# Variants of a nanobody against a Helicobacter DUF4333 domain-containing protein

Target, a DUF4333 domain-containing protein from Helicobacter: MKKLGAFVMSVVVTGMLSGCFDSTPSCDNKVITQHLNDVLTELYKNVATFSLSEYKTERVDDNAKKVTCQAKISVTAFGQTNTDILRYTAQNTGKDIEVEILDD

Starting nanobody, numbered sequentially: QVQLQESGGGLVQPGGSLRLSCAASGFFLSLPEQNWVRQAPEKGLEWVSAISRPKGITYYKDSVKGRFTVSRDNAKNTLYLQMNSLKPEDAAQYYCAKSSDDSPYEFDYRGQGTQVTVSS

Backbone model:
Amino acid sequence: MKKLGAFVMSVVVTGMLSGCFDSTPSCDNKVITQHLNDVLTELYKNVATFSLSEYKTERVDDNAKKVTCQAKISVTAFGQTNTDILRYTAQNTGKDIEVEILDD
Amino acid sequence: QVQLQESGGGLVQPGGSLRLSCAASGFFLSLPEQNWVRQAPEKGLEWVSAISRPKGITYYKDSVKGRFTVSRDNAKNTLYLQMNSLKPEDAAQYYCAKSSDDSPYEFDYRGQGTQVTVSS
Repeated sequence: MKKLGAFVMSVVVTGMLSGCFDSTPSCDNKVITQHLNDVLTELYKNVATFSLSEYKTERVDDNAKKVTCQAKISVTAFGQTNTDILRYTAQNTGKDIEVEILDD
Repeated sequence: QVQLQESGGGLVQPGGSLRLSCAASGFFLSLPEQNWVRQAPEKGLEWVSAISRPKGITYYKDSVKGRFTVSRDNAKNTLYLQMNSLKPEDAAQYYCAKSSDDSPYEFDYRGQGTQVTVSS
């Protein structure tokens, strides 16, 4: 789905994810981090390279099975590497895990 | 179609300040990065600054680091360049631009630009 404006930075990933649907996901879950990598790869294309590391839990809501996460993001563009904190959420909806990148 | 309208240029003395604006329409601010580029008379296009997504990570040409600040206001669909401590070599027509799909060092710009003139 394509819409202009800020929603591009808030990506909801829906789909069939194999795994356990009865618990709150962890911030470094391989399926979630692979989705993050896929989204960021498509965003940056050939303009920049990036890496994600140092996953941390910011907040857990076990009732909603939702976790708010941080990861270190390093972006290299124009011969320069800069680092910041990427915030995202992951939620077990019972059918899949929804991942949303929180835009600043 | 993307439309870009630059403003905020003018005549300043060396050491002065200007704030440039790029009012954008369409999908410009949803692109992976936005750039400021400039062109002085009889010179090629020169990259000045960039700001990326989803985080506003900023990049600057060495000669403007510490003097220029790029920023973005997504609610207003506007890109900014705060220019402080202006020097005669900063005089140019300034444009907002995206990187070409083929190279991050080639730029596509569509606006009229805004003129920055620094008197000595």

All structures, and all gains, losses and neutral effects, are computed estimates rather than measurements.

## Y105F

Y105F removes a hydroxyl from CDR3 of the starting design, whose contacts cannot be reliably assigned. Predicted association with the target is on par with the start, which remains the current lead. The variant's placement is also uncertain.

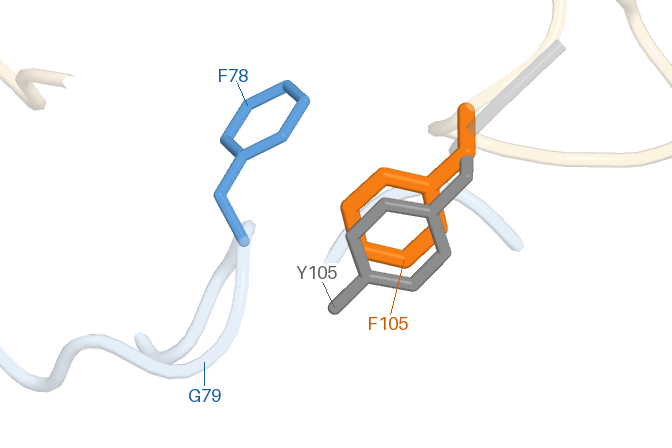
Y105F with target F78 and G79, showing the old side chain in gray, the new in orange and target residues in blue. The close-ups each come from a single predicted structure, whose polar contacts are dashed; a bond that most other predictions lack is treated as absent in the text.

## R53K + D102E

Consider R53K + D102E, charge-preserving edits in CDR2 and CDR3 at positions with unknown contacts. The pair tends to leave predicted binding alone and is not kept. The binding mode remains unresolved.

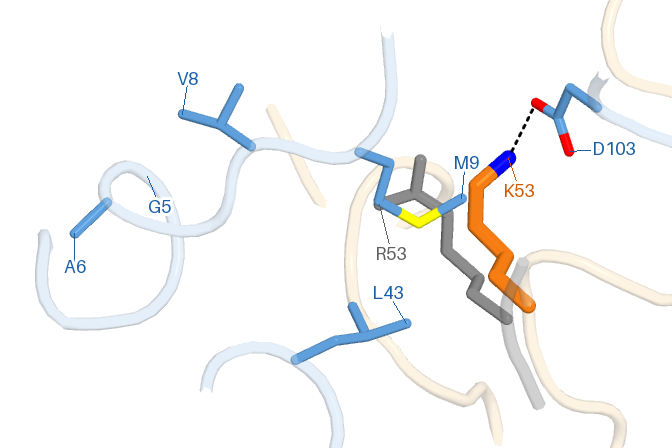
R53K with target M9, L43 and D103.

## I57L

I57L moves a side-chain branch in CDR2, where the isoleucine has no established partners. The computed outcome for target engagement is a large improvement, making this the current lead. The binder now adopts a defined pose, with L57 against target strand residues V75, N82 and D84. Since the two side chains are similarly hydrophobic, shape probably explains the gain.

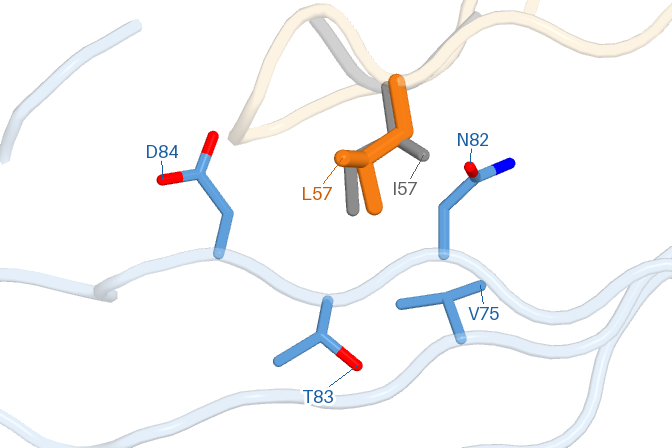
I57L with target V75, N82, T83 and D84.

## P54R + D101L

Binder P54 rests against target L40, L86 and I101, while binder D101 grazes target N46. With P54R + D101L, predicted association is strongly disfavored relative to the current lead. No reliable pose remains. A long, charged arginine plausibly suits that hydrophobic patch poorly, though D101L may contribute.

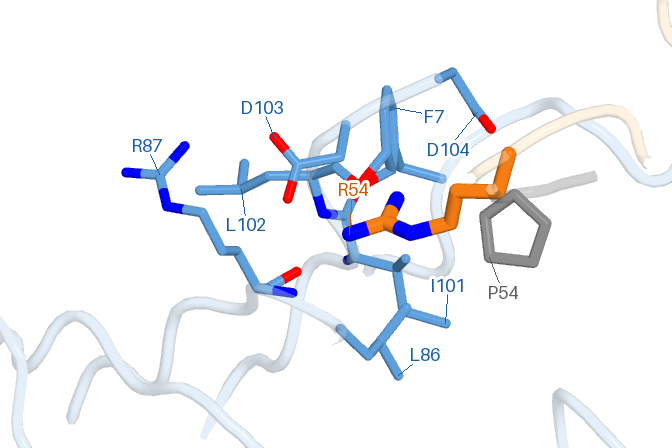
P54R laid onto the earlier design's pose, with target F7, L86, I101 and D104.

## E33D + R53G

Consider E33D + R53G. Binder E33 contacts target V47, and binder R53 makes a backbone hydrogen bond to target Y44 and a salt bridge with target D104. Modelled binding worsens greatly. The pose shifts: D33 still meets V47, but G53 only brushes Y44. Binder K55 takes over the salt bridge, while binder P54 loses target L86 and I101, and binder P104 loses V47. Glycine may loosen CDR2, although the edits are not separated.

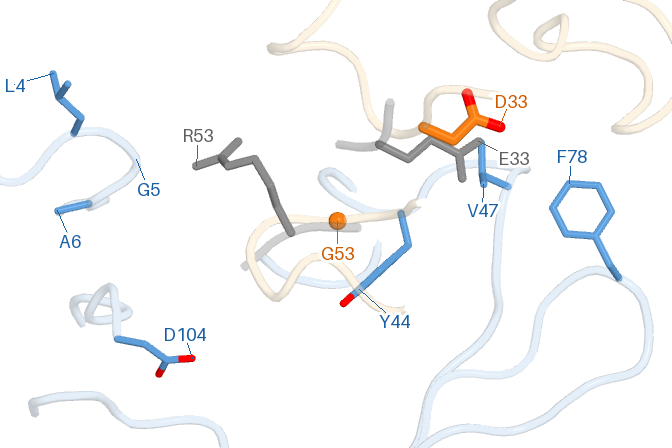
E33D + R53G with target Y44, V47, F78 and D104.

## R53L + S103D

R53L + S103D replaces the same arginine and a serine that lightly touches target N46. The predicted outcome is a loss. L53 keeps the backbone bond to target Y44, and binder D103 has no stable partner. Binder K55, D101 and P104 gain contacts with target D104, K45 and F78, respectively, apparently without compensating.

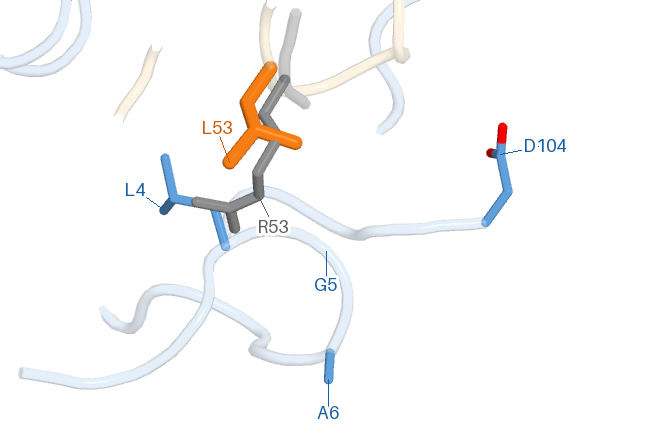
R53L with target L4, G5, A6 and D104.

## L57N + Y59F

Binder L57 lies on target V75, N82 and D84. Binder Y59 hydrogen-bonds to the V75 backbone and contacts target A77, Q80 and N82. For L57N + Y59F, computed association is strongly disfavored, and placement becomes uncertain. Either a polar residue at 57 or the missing tyrosine hydroxyl could undermine the fit along these strands.

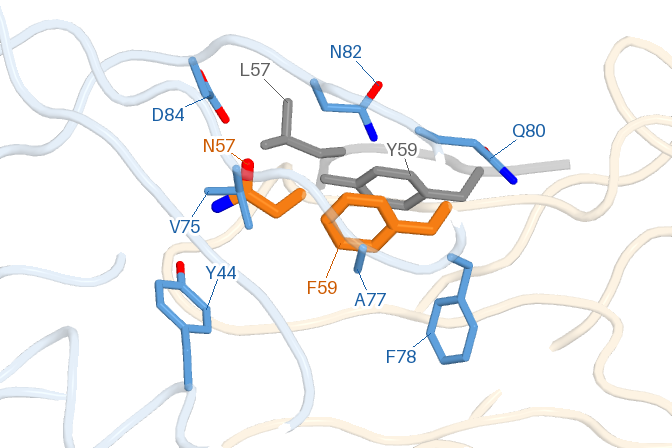
L57N + Y59F with target V75, A77, Q80, N82 and D84.

## L57T + T58I

Consider L57T + T58I, which alters that leucine and a neighbor making a backbone hydrogen bond to target N82. Predicted binding falls sharply, with no dependable pose. Threonine branches near the backbone like the original isoleucine, so position 57 may need leucine's shape, though T58I could also matter.

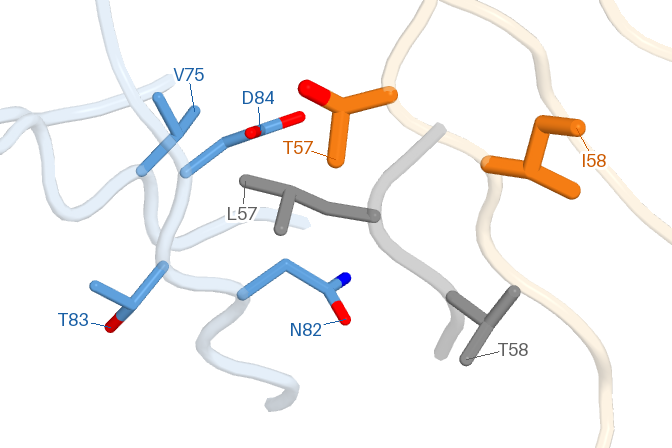
L57T + T58I with target V75, N82, T83 and D84.

## L31Q + A50F

Binder L31 has no lasting contact, whereas binder A50 meets target F78. The modelled outcome of L31Q + A50F is a loss. Q31 stays unengaged, F50 reaches target A77 and F78, and binder Y59 gains packing against target V75. However, the salt bridge from binder R53 to target D104 disappears, perhaps because the added bulk displaces CDR2.

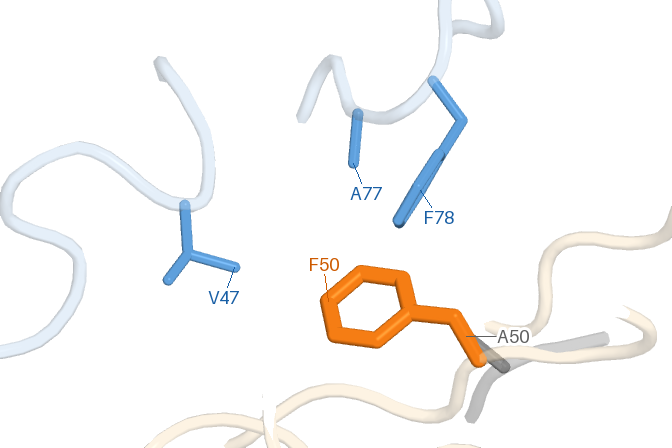
A50F with target V47, A77 and F78.

## F27L + S99Y

Binder F27 lacks a stable partner, and binder S99 skims target V47. With F27L + S99Y, predicted association is disfavored. L27 remains unengaged, while Y99 covers target V47 and F78, which lose their respective contacts with binder P104 and Y105. The tyrosine may simply crowd out its neighbors. Binder R53 also switches its salt bridge from target D104 to target D103.

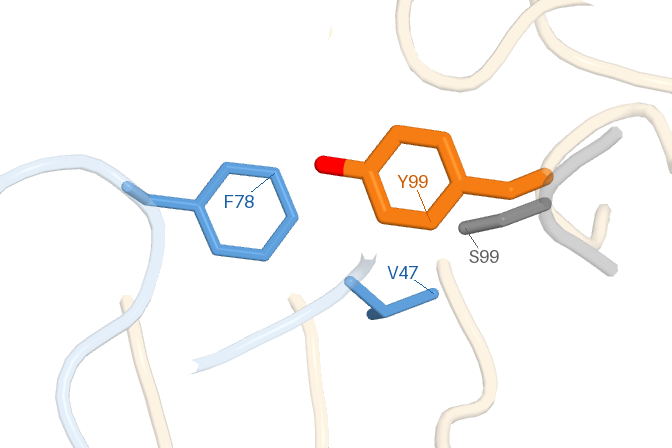
S99Y with target V47 and F78.

## R53L

Consider R53L alone, which removes the charge paired with target D104. It tends to worsen computed binding. L53 retains the backbone bond to target Y44 and touches target L4. Binder K55 takes up the salt bridge, but binder P54 loses target I101. Arginine thus appears to help seat CDR2, and this edit could account for the loss with R53L + S103D.

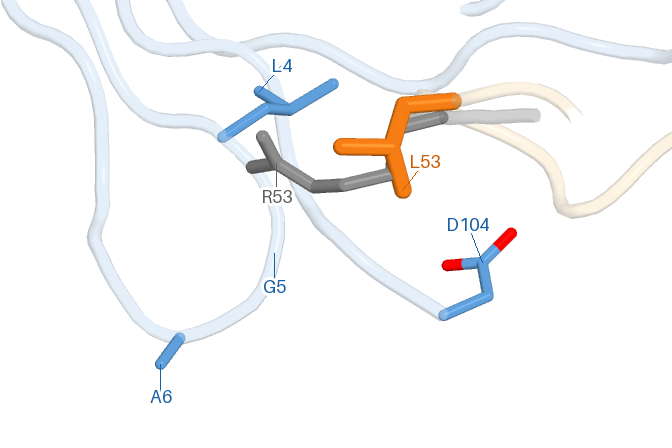
R53L with target L4, G5, A6 and D104.

## Y59Q + Y105M

Y59Q + Y105M replaces the tyrosine bonded to target V75 and the one resting on target F78. The predicted outcome is a large loss, and the binder cannot be placed reliably. Lost aromatic packing at either site is a plausible cause.

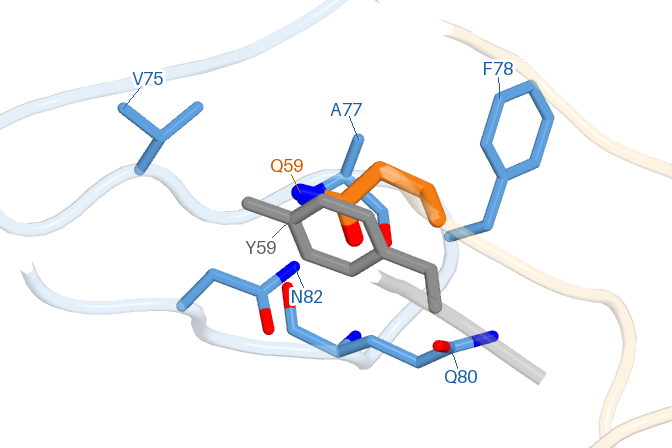
Y59Q with target V75, A77, F78, Q80 and N82.

## P32F + Y59D

Binder P32 contacts target helix residue L43, and binder Y59 spans target V75, A77, Q80 and N82. For P32F + Y59D, modelled association is strongly disfavored, with no clear pose. Aspartate probably cannot match tyrosine's reach or surface, and phenylalanine may crowd the helix.

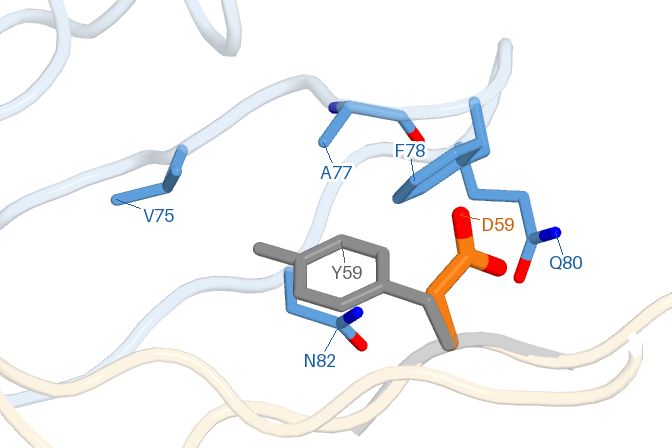
Y59D laid onto the earlier design's pose, with target V75, A77, Q80 and N82.

## P104L

Consider P104L, at a CDR3 proline that touches target V47. It leaves predicted binding about the same and is not kept. L104 reaches target V47, A77 and F78, and binder K55 meets target L86, so broader contact does not necessarily help.

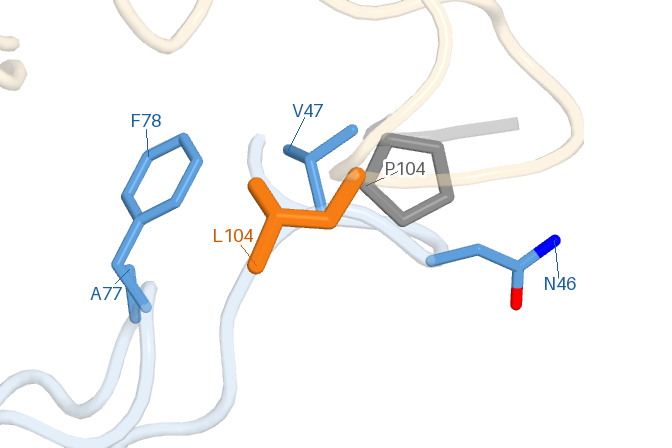
P104L with target N46, V47, A77 and F78.

## F27D + E33T

F27D + E33T changes an unengaged CDR1 phenylalanine and the glutamate against target V47. The computed outcome is an improvement, and both edits join I57L in the current lead. D27 has no stable partner, while T33 keeps the V47 contact. Binder K55 packs against target L86 and D104, replacing binder R53 in the salt bridge. An uncharged threonine may suit valine better than an acid does, but this variant does not separate the edits.

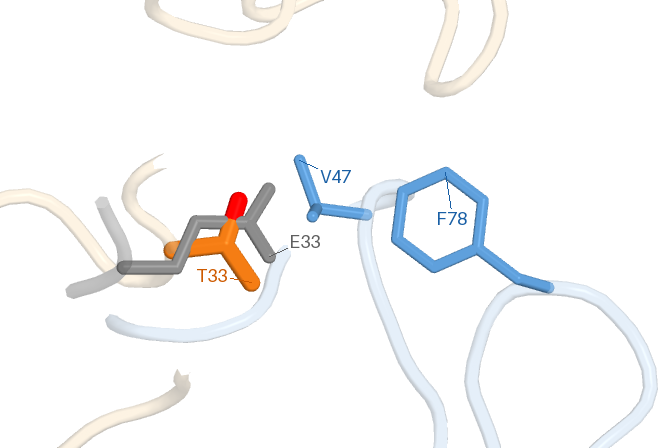
E33T with target V47 and F78.

## P54A

Binder P54 occupies the patch formed by target L40, L86 and I101. With P54A, predicted association is strongly disfavored relative to the current lead. A54 meets target Y44 instead, and binder T33, R53 and K55 lose interactions with target V47, Y44 and L86, respectively. The proline ring likely both fills the patch and holds the loop in shape.

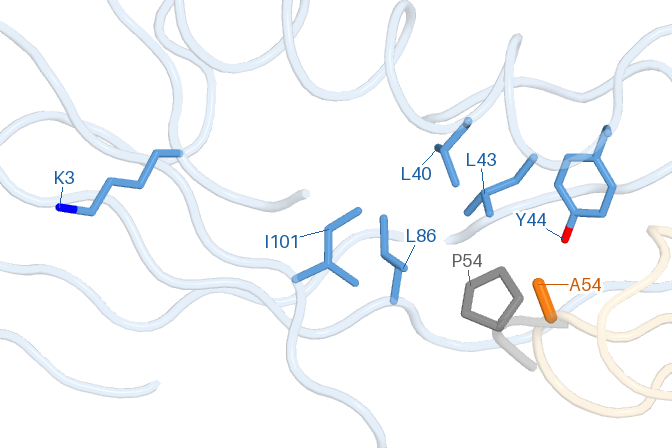
P54A with target L40, Y44, L86 and I101.

## L29S + P104G

Consider L29S + P104G, replacing a leucine without lasting contacts and the proline against target V47. The pair improves modelled binding and is carried into the current lead. S29 stays unengaged, and G104 only brushes target N46, V47 and F78. Binder R53 gains target L43, binder D101 trades a backbone bond to N46 for packing against target K45, and binder K55 loses its packing against target D104. These contacts do not clearly explain the gain.

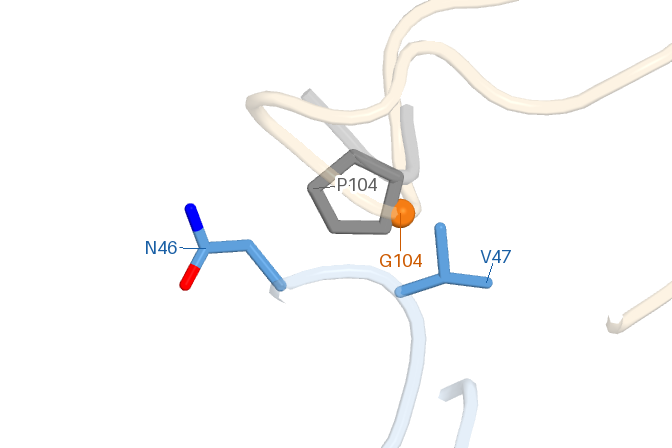
P104G with target N46 and V47.

## D27F

D27F restores the starting residue where aspartate has no stable target contact. The predicted outcome is essentially no change, so the current lead stands. F27 is likewise unengaged, which suggests that E33T supplies the gain from F27D + E33T.

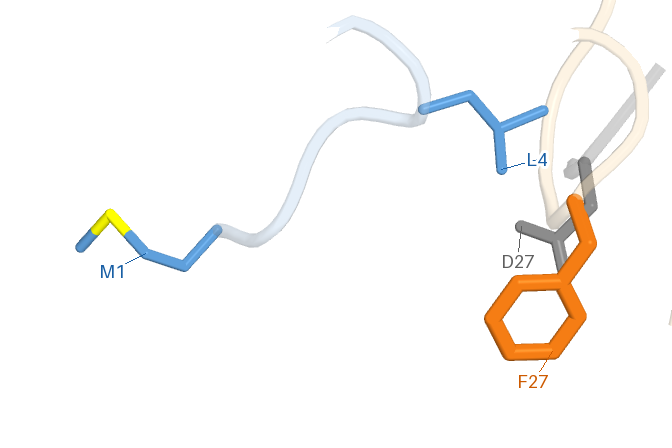
D27F with target M1 and L4.

## F27D + L29S + E33T + I57L + P104G

The best design overall carries these edits and is predicted to bind far better than the start, with moderate confidence in its interface.

Final sequence: QVQLQESGGGLVQPGGSLRLSCAASGDFSSLPTQNWVRQAPEKGLEWVSAISRPKGLTYYKDSVKGRFTVSRDNAKNTLYLQMNSLKPEDAAQYYCAKSSDDSGYEFDYRGQGTQVTVSS

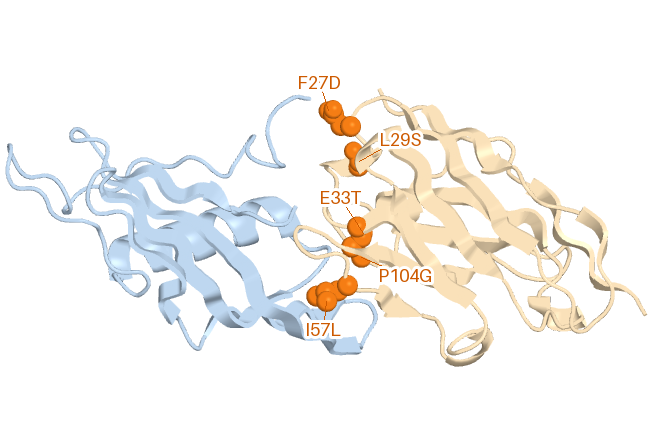
The final complex, with the target in pale blue, the binder in pale orange and side chains that differ from the start as orange spheres.

## What the predictions favor

The predictions favor an interface centered on CDR2. Along the target strands, they prefer leucine at binder 57 against target V75, N82 and D84, and tyrosine at 59 for ring packing and a hydrogen bond to the V75 backbone. Binder T58 and Y60 add backbone bonds to target N82 and Q80, while binder K55 lies on target D84 and I85. Proline at binder 54 suits the hydrophobic patch of target L40, L86 and I101. Arginine at 53 bonds through its backbone to target Y44 and, in the final model, again pairs with target D104.

Around this core, compact, uncharged residues are favored near target V47: binder P32, T33 and S99, with G104 favored in combination with S29. Target F78 is surrounded by binder W47, Y59, Y105, F107 and the small A50.

The clearest edits to avoid are shrinking binder P54, replacing R53 with leucine and returning to isoleucine at 57. Polar residues at 57, replacements of Y59 and bulky rings at 50 or 99 also accompany weaker predicted binding, though only paired edits support those cautions.